The target, dephospho-CoA kinase, presents a site crowded with charged side chains. Arginines and lysines lie beside glutamates and aspartates, interspersed with a few leucines and tyrosines. Any binder that covers such a surface displaces water from polar groups, and must offer them new partners while also fitting the nonpolar patches between them.

Target sequence: MKIIALVGMTGSGKSVAADFLVKKGFQFIRFGQITLDIVKERGLEPTEENERPIREDLRKKHGMAAYAILNIPKIDKMLQKGGVVIDGLYSWEEYLELKKKYGNSFVCLALYSSPETRYKRLTSRKYEPDKDGKMRNRPSSNDQAQNRDYSEIEKLNKAGPIAMADFTIINEESLEDLYKNIDELMKKIT

Starting binder, a 64-residue minibinder: MKVIYRVLKEGSTMTEEDKKKVKQFLEKAYITDDPMARMFYLDQAESLIDAAGLEPDDYEIIEQ

The predicted pose of the binder on its target:
Amino acid sequence: MKIIALVGMTGSGKSVAADFLVKKGFQFIRFGQITLDIVKERGLEPTEENERPIREDLRKKHGMAAYAILNIPKIDKMLQKGGVVIDGLYSWEEYLELKKKYGNSFVCLALYSSPETRYKRLTSRKYEPDKDGKMRNRPSSNDQAQNRDYSEIEKLNKAGPIAMADFTIINEESLEDLYKNIDELMKKIT
Amino acid sequence: MKVIYRVLKEGSTMTEEDKKKVKQFLEKAYITDDPMARMFYLDQAESLIDAAGLEPDDYEIIEQ
């Protein structure tokens, strides 16, 4: 039974890879869902104002690995049925917790695309060239994508799990190539 | 820094419930100062959009 944690920068193809693995029979878990579940249990509206105290309390009780720790019982139950793909592993502390618990059953899979490719994907899919010309201001969109990348690296320490991934899939080509590369990797893991 | 949002166009194949969820996640990502929460909200919105099979023409871009 394998646990695959998907990591990567925005625009690298993580959600597409997760969907493909689910179609292949993997079960899906997103670590941050715990906060939304607690909000629902308390009968609260799912707003940032109601969610923030919950996140802060969980981190106070469990530290930066809180979501990994709290999801372990659910992962253990899911593993009785089959493989699990994880989204929402963001921190170095979460990586360490899962690696300690699951050892060789835990596979960290990075999706890599160059910043140039990712920014092209993020901006080219947003064009409506026949509307009013606002869509032609590409340099502003690239600056926003870069600032987001820097913030995620600096504030989340997002580079740690990516740098320590067990496997990296280069996603610079077509969607078909991504699916093929995932299929080839799965032969090595399973 | 200005943030670019994707806004669903009228007539998309996404359900009204999912459109509401995407809008809520994008708004929360905009207002939060918690980087992990922002990533979670954006990943949620992207997952719903990807699951609906939406193409770039199914939504429009706004700048704020």

The binder meets the target mainly through its second helix, the loop leading into it and the end of its first helix. Each candidate carries one or two binder mutations and is compared with the reference, the best design up to that point. All structures and binding effects described here come from computation, not from experiment.

## Candidate 1: D34P

With D34P, the modelled interface deteriorates sharply. In the reference, binder D34 sits in the loop before the second helix, lying against target R55 and forming salt bridges with R55 and R59. Proline has no charge to offer these arginines, and its ring restricts the backbone. Either could contribute, but the candidate has no reliable pose in which to examine new contacts.

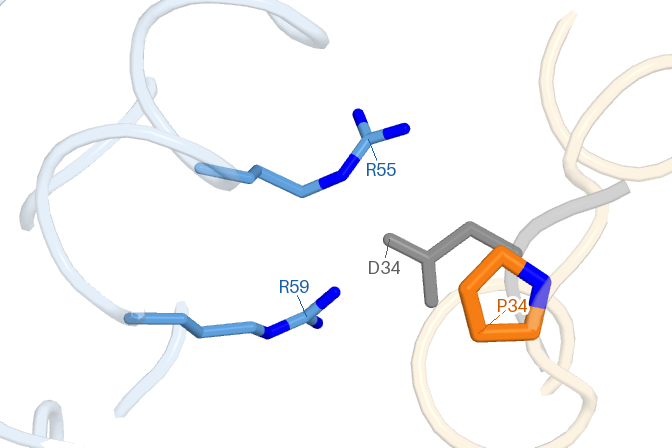
D34P laid onto the reference pose near target R55 and R59, with the old side chain gray, the new one orange and target residues blue. Throughout, dashed lines are the polar contacts of just the one model drawn; the discussion ignores those that don't recur across predictions.

## Candidate 2: Y41K

Y41K is predicted to impair binding. Binder Y41, on the second helix, rests on target E51 and hydrogen-bonds to E48, E51 and R55. Lysine might seem a natural partner for the glutamates, but it lacks the rigid ring and a hydroxyl that can both donate and accept hydrogen bonds. That versatility probably suits this mixed cluster, although the lysine's own placement remains uncertain.

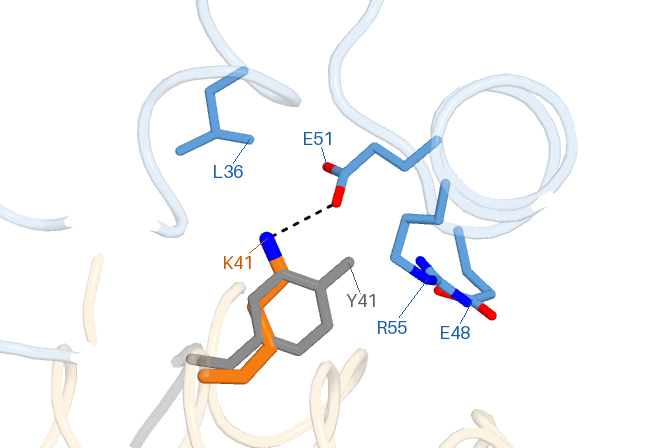
Y41K beside target L36, E48, E51 and R55.

## Candidate 3: K28G

K28G leaves predicted binding about the same. From the first helix, binder K28 forms a salt bridge with target E51, hydrogen-bonds to the backbone of P46 and lies against T47 and E48. Glycine merely grazes E48. The pose shifts, and binder M39 gains contact with target K158 while Y41 loses its bond to R55. The lysine's interactions appear dispensable here, perhaps because exposed ion pairs gain little over contact with water. The reference keeps K28.

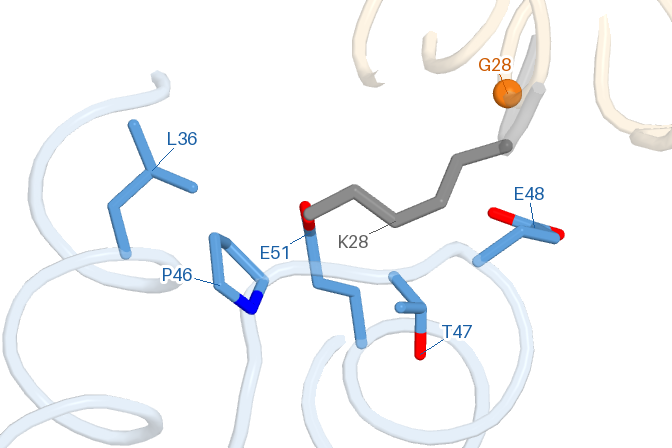
K28G with target L36, P46, T47, E48 and E51.

## Candidate 4: M39G

M39G makes no appreciable difference in silico. Binder M39, on the second helix, lies against target Y90, E152 and L156, whereas glycine only brushes Y90 and E152. As the pose adjusts, binder M36 reaches target Y67 and binder R38 reaches R148. These gains may offset the lost methionine contacts. The mutation is not retained.

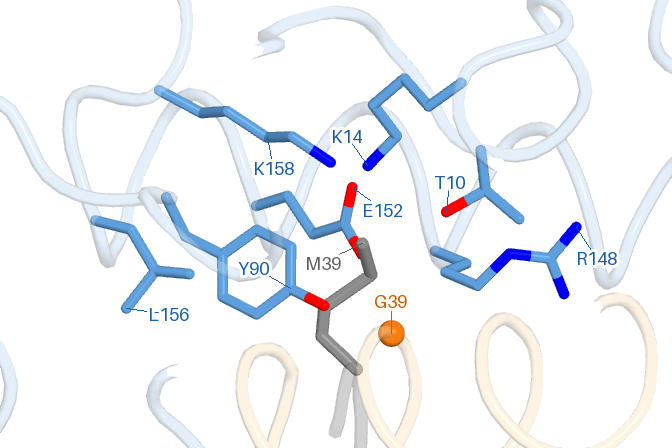
M39G amid target residues including Y90, R148, E152 and L156.

## Candidate 5: M39A

The modelled interface improves with M39A. Alanine gives up methionine's contacts with target E152 and L156, but still rests on Y90 and adds a hydrogen bond to it from the binder backbone. The binder M36 and R38 contacts seen with glycine appear again. A plausible inference is that a small residue lets the helix settle against Y90, and that alanine surpasses glycine by preserving some packing and favoring helical structure. This candidate becomes the reference.

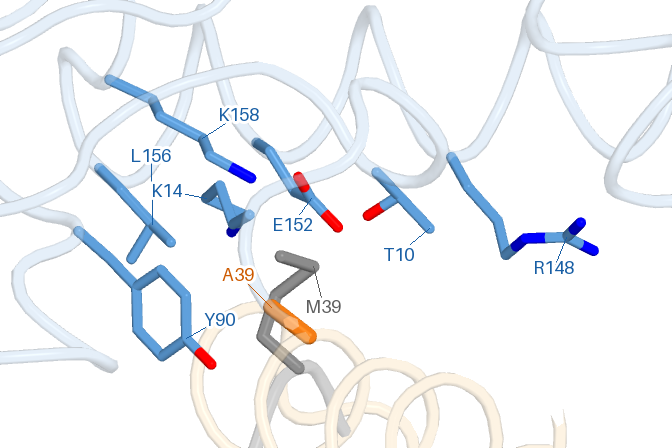
M39A amid target residues including Y90, R148, E152 and L156.

## Candidate 6: F40Y

Predicted binding holds roughly level with F40Y. Both rings, projecting from the second helix, lie against target R30, G32 and L36, but the tyrosine variant lacks the backbone hydrogen bond that F40 makes to Y90. In the shifted pose, binder Y5 meets target R136, while the recently gained contacts with Y67 and R148 disappear. The extra hydroxyl seems tolerated without benefit, and the reference stands.

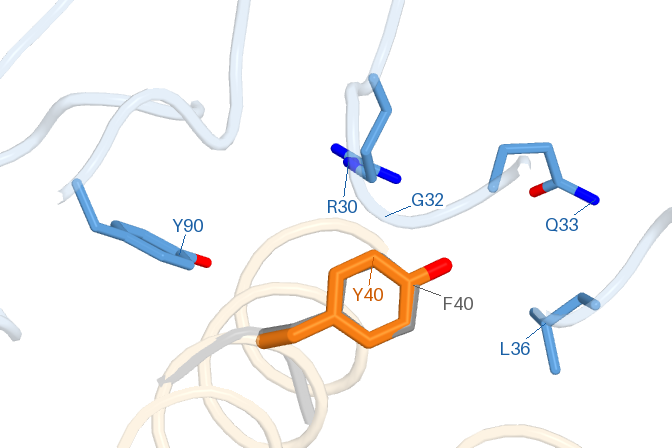
F40Y facing target R30, G32, Q33, L36 and Y90.

## Candidate 7: L54Q and I61L

Together, L54Q and I61L have no clear effect in silico. Binder position 54 lies in a loop and position 61 in the second strand. Neither holds a persistent target contact before or after mutation, which is consistent with the neutral result despite a shift in pose. Neither mutation is kept.

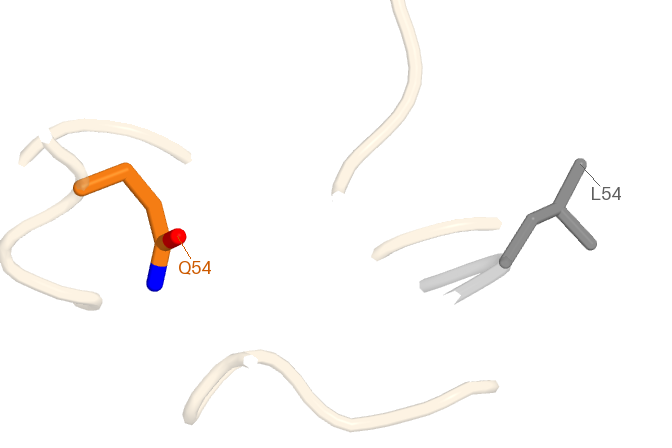
L54Q, with the old binder laid onto the new pose and no target residue near enough to draw.

## Candidate 8: Q44R

Q44R outperforms the reference in silico. Binder Q44, on the second helix, lies against target R30 and hydrogen-bonds to it. Arginine keeps the packing but replaces that bond with a close approach of positive charges, so the local chemistry does not explain the gain.

The accompanying shift in pose may. Binder E46 forms a salt bridge with target R148, and binder D43 no longer sits close to the like charge of target D87, although R38 loses its contact with R148 and F40 its bond to Y90. R44 enters the reference.

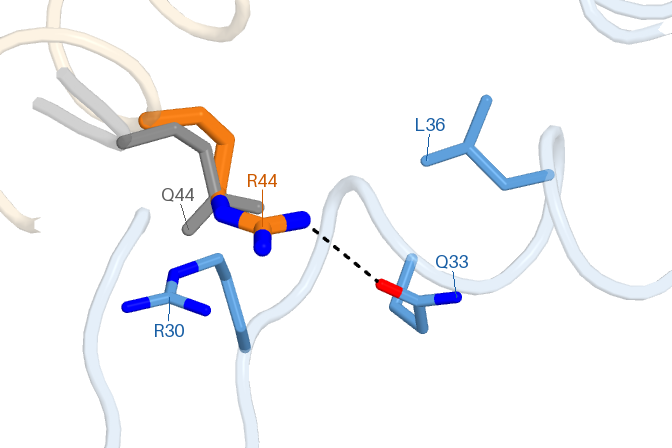
Q44R next to target R30, Q33 and L36.

## Candidate 9: I49Q

I49Q underperforms in silico. Binder I49, late in the second helix, has no lasting target contact, and glutamine only skims target R125 and Y127 in an altered pose. These contacts do not account for the decline. Isoleucine may support the binder's own fold in a way that a polar amide cannot, and it stays.

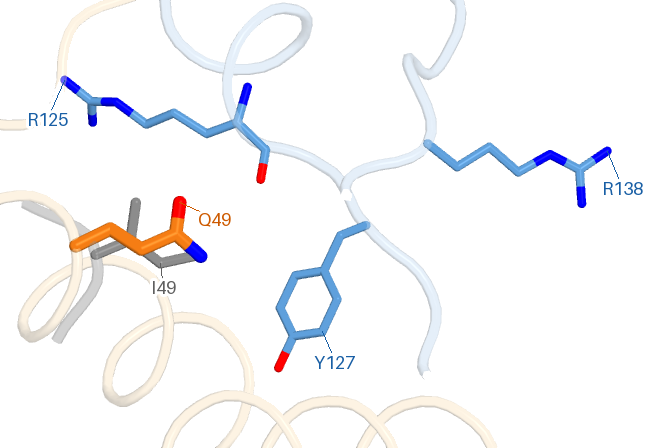
I49Q near target R125, Y127 and R138.

## Candidate 10: Y5F and F40Y

Combining Y5F with F40Y is predicted to improve binding. Binder position 5, in the first strand, makes no stable target contact with either ring. Y40 keeps the packing on target R30, G32 and L36, and the backbone hydrogen bond to Y90 returns. The pose moves, bringing binder L42 against target T10 and L122, but also placing binder R6 near the like charge of R125. The binder's F25 contact with L36 and E46 salt bridge with R148 are lost.

F40Y alone was neutral in an earlier background, and Y5F is never tested alone, so neither can take the credit. Both are carried forward.

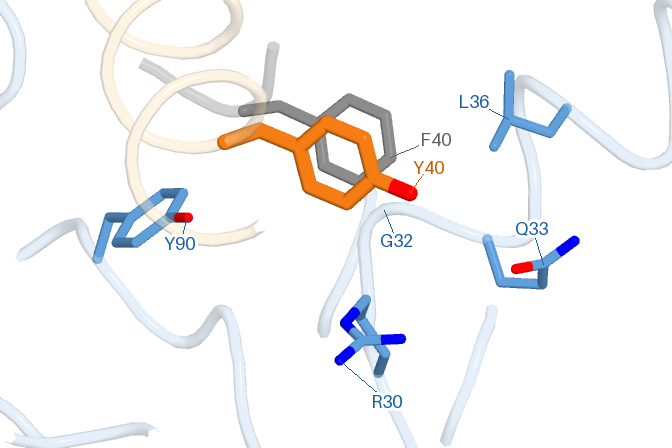
F40Y facing target R30, G32, Q33, L36 and Y90.

## Candidate 11: R6Y

R6Y is predicted to impair binding severely. Replacing binder R6, in the first strand, removes an apparent repulsion with target R125, yet tyrosine makes only glancing contact with L122. The pose changes, so that binder L42 leaves target T10 and L122 and binder M36 leaves Y67. New interactions, including a salt bridge from binder D43 to target R148, evidently do not compensate. The lost packing may be the cause, suggesting that relieving one repulsion can cost more elsewhere. R6 remains.

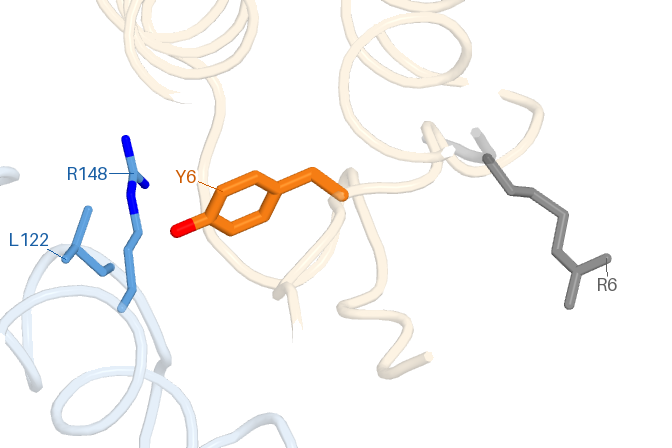
R6Y near target L122 and R148, with the old binder laid onto the new pose.

## Candidate 12: Y40M and D43L

Under Y40M and D43L, the modelled interface deteriorates. Methionine at binder position 40 contacts target G32, Y67 and Y90, abandoning R30 and L36. One helical turn away, leucine lies against target D87, ending the charge repulsion there but forfeiting the aspartate's salt bridge with K14 and hydrogen bond to Y90. Losing the ring or placing a hydrocarbon among charged groups could each be costly, and this candidate cannot separate them. Both mutations are discarded.

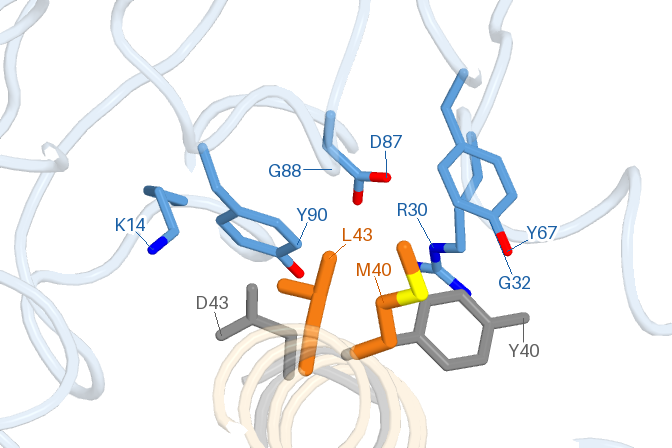
Y40M and D43L among target residues including K14, R30, G32, Y67, D87 and Y90.

## Candidate 13: P35V

P35V performs much like the reference in silico. At the start of the second helix, binder P35 rests on target K155, and valine extends that contact to S151, E152 and L156. Meanwhile, binder Y40 trades its backbone hydrogen bond to target Y90 for packing. The broader contact brings no net gain, possibly because proline already suits the first turn of a helix. P35 is kept.

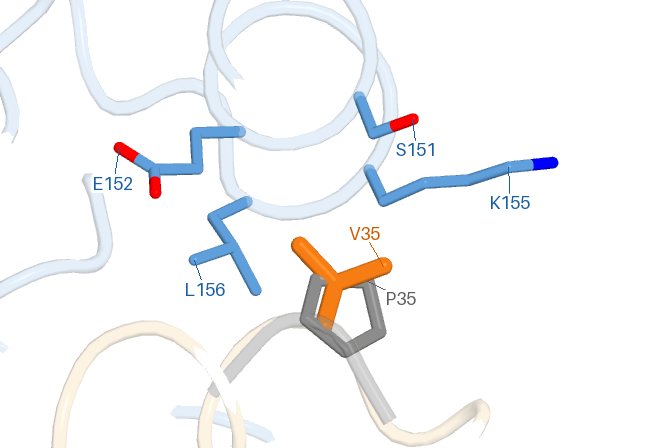
P35V against target S151, E152, K155 and L156.

## Candidate 14: D34G

D34G is predicted to impair binding. The binder loop loses its salt bridges with target R55 and R59, and glycine makes only faint contact with P46, T47, E48 and E51. Binder T32 also stops packing on E48, and Y40 loses its bond to Y90. Since both flexible glycine and rigid proline underperform here, the missing carboxylate is the likeliest shared cause. D34 stays.

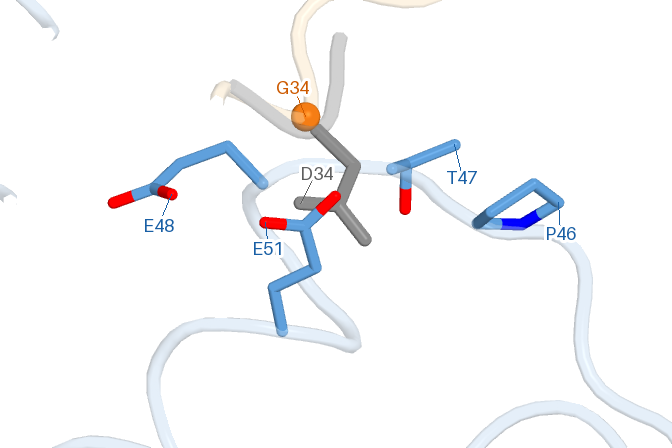
D34G near target P46, T47, E48 and E51, with the old binder laid onto the new pose.

## Candidate 15: M36Q and R44E

The modelled interface improves when M36Q accompanies R44E. Early in the second helix, binder Q36 keeps methionine's contacts with target Y67 and L156, gives up Y90 and adds a hydrogen bond to R59. Binder E44 still lies against target R30, but now forms a salt bridge where like charges met. Binder A39 also regains its backbone bond to Y90. Each mutation supplies a polar partner for a target arginine, a reasonable explanation for the gain, though their shares are unknown. Both are retained.

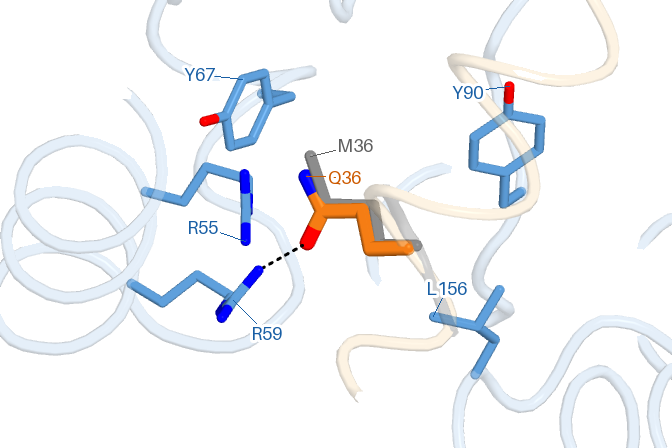
M36Q surrounded by target R55, R59, Y67, Y90 and L156.

## What the predictions favor

Candidate 15 is the best design overall. It carries Y5F, M36Q, M39A, F40Y and Q44E, and far outperforms the starting binder in silico, with a confidently predicted interface.

Final sequence: MKVIFRVLKEGSTMTEEDKKKVKQFLEKAYITDDPQARAYYLDEAESLIDAAGLEPDDYEIIEQ

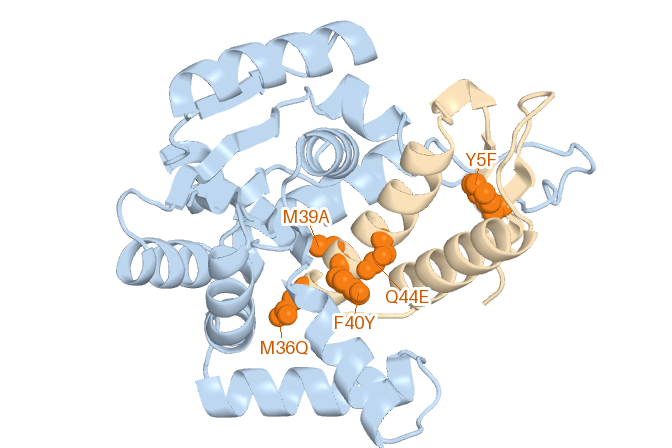
The final complex, with the target pale blue, the binder pale orange and side chains that differ from the start as orange spheres.

The predictions favor an interface centered on the binder's second helix and the preceding loop. The clearest preferences are aspartate at binder position 34 for target R55 and R59, tyrosine at 41 for E48, E51 and R55, and a small, helix-forming alanine at 39 against Y90. Support from paired mutations is less direct for an aromatic ring at 40, aspartate at 43 facing target K14, glutamine at 36 facing R59 and glutamate at 44 facing R30. In the final model, binder L42 packs against target T10, L122 and R148, and the binder's second strand pairs with the backbone of target R125, though these contributions are not isolated.

Binder positions 28 and 35 appear more tolerant. The predictions argue against removing the charge at 34, putting lysine at 41, or combining methionine at 40 with leucine at 43. They also favor keeping binder R6 and I49, whose modelled value is not apparent from their direct contacts.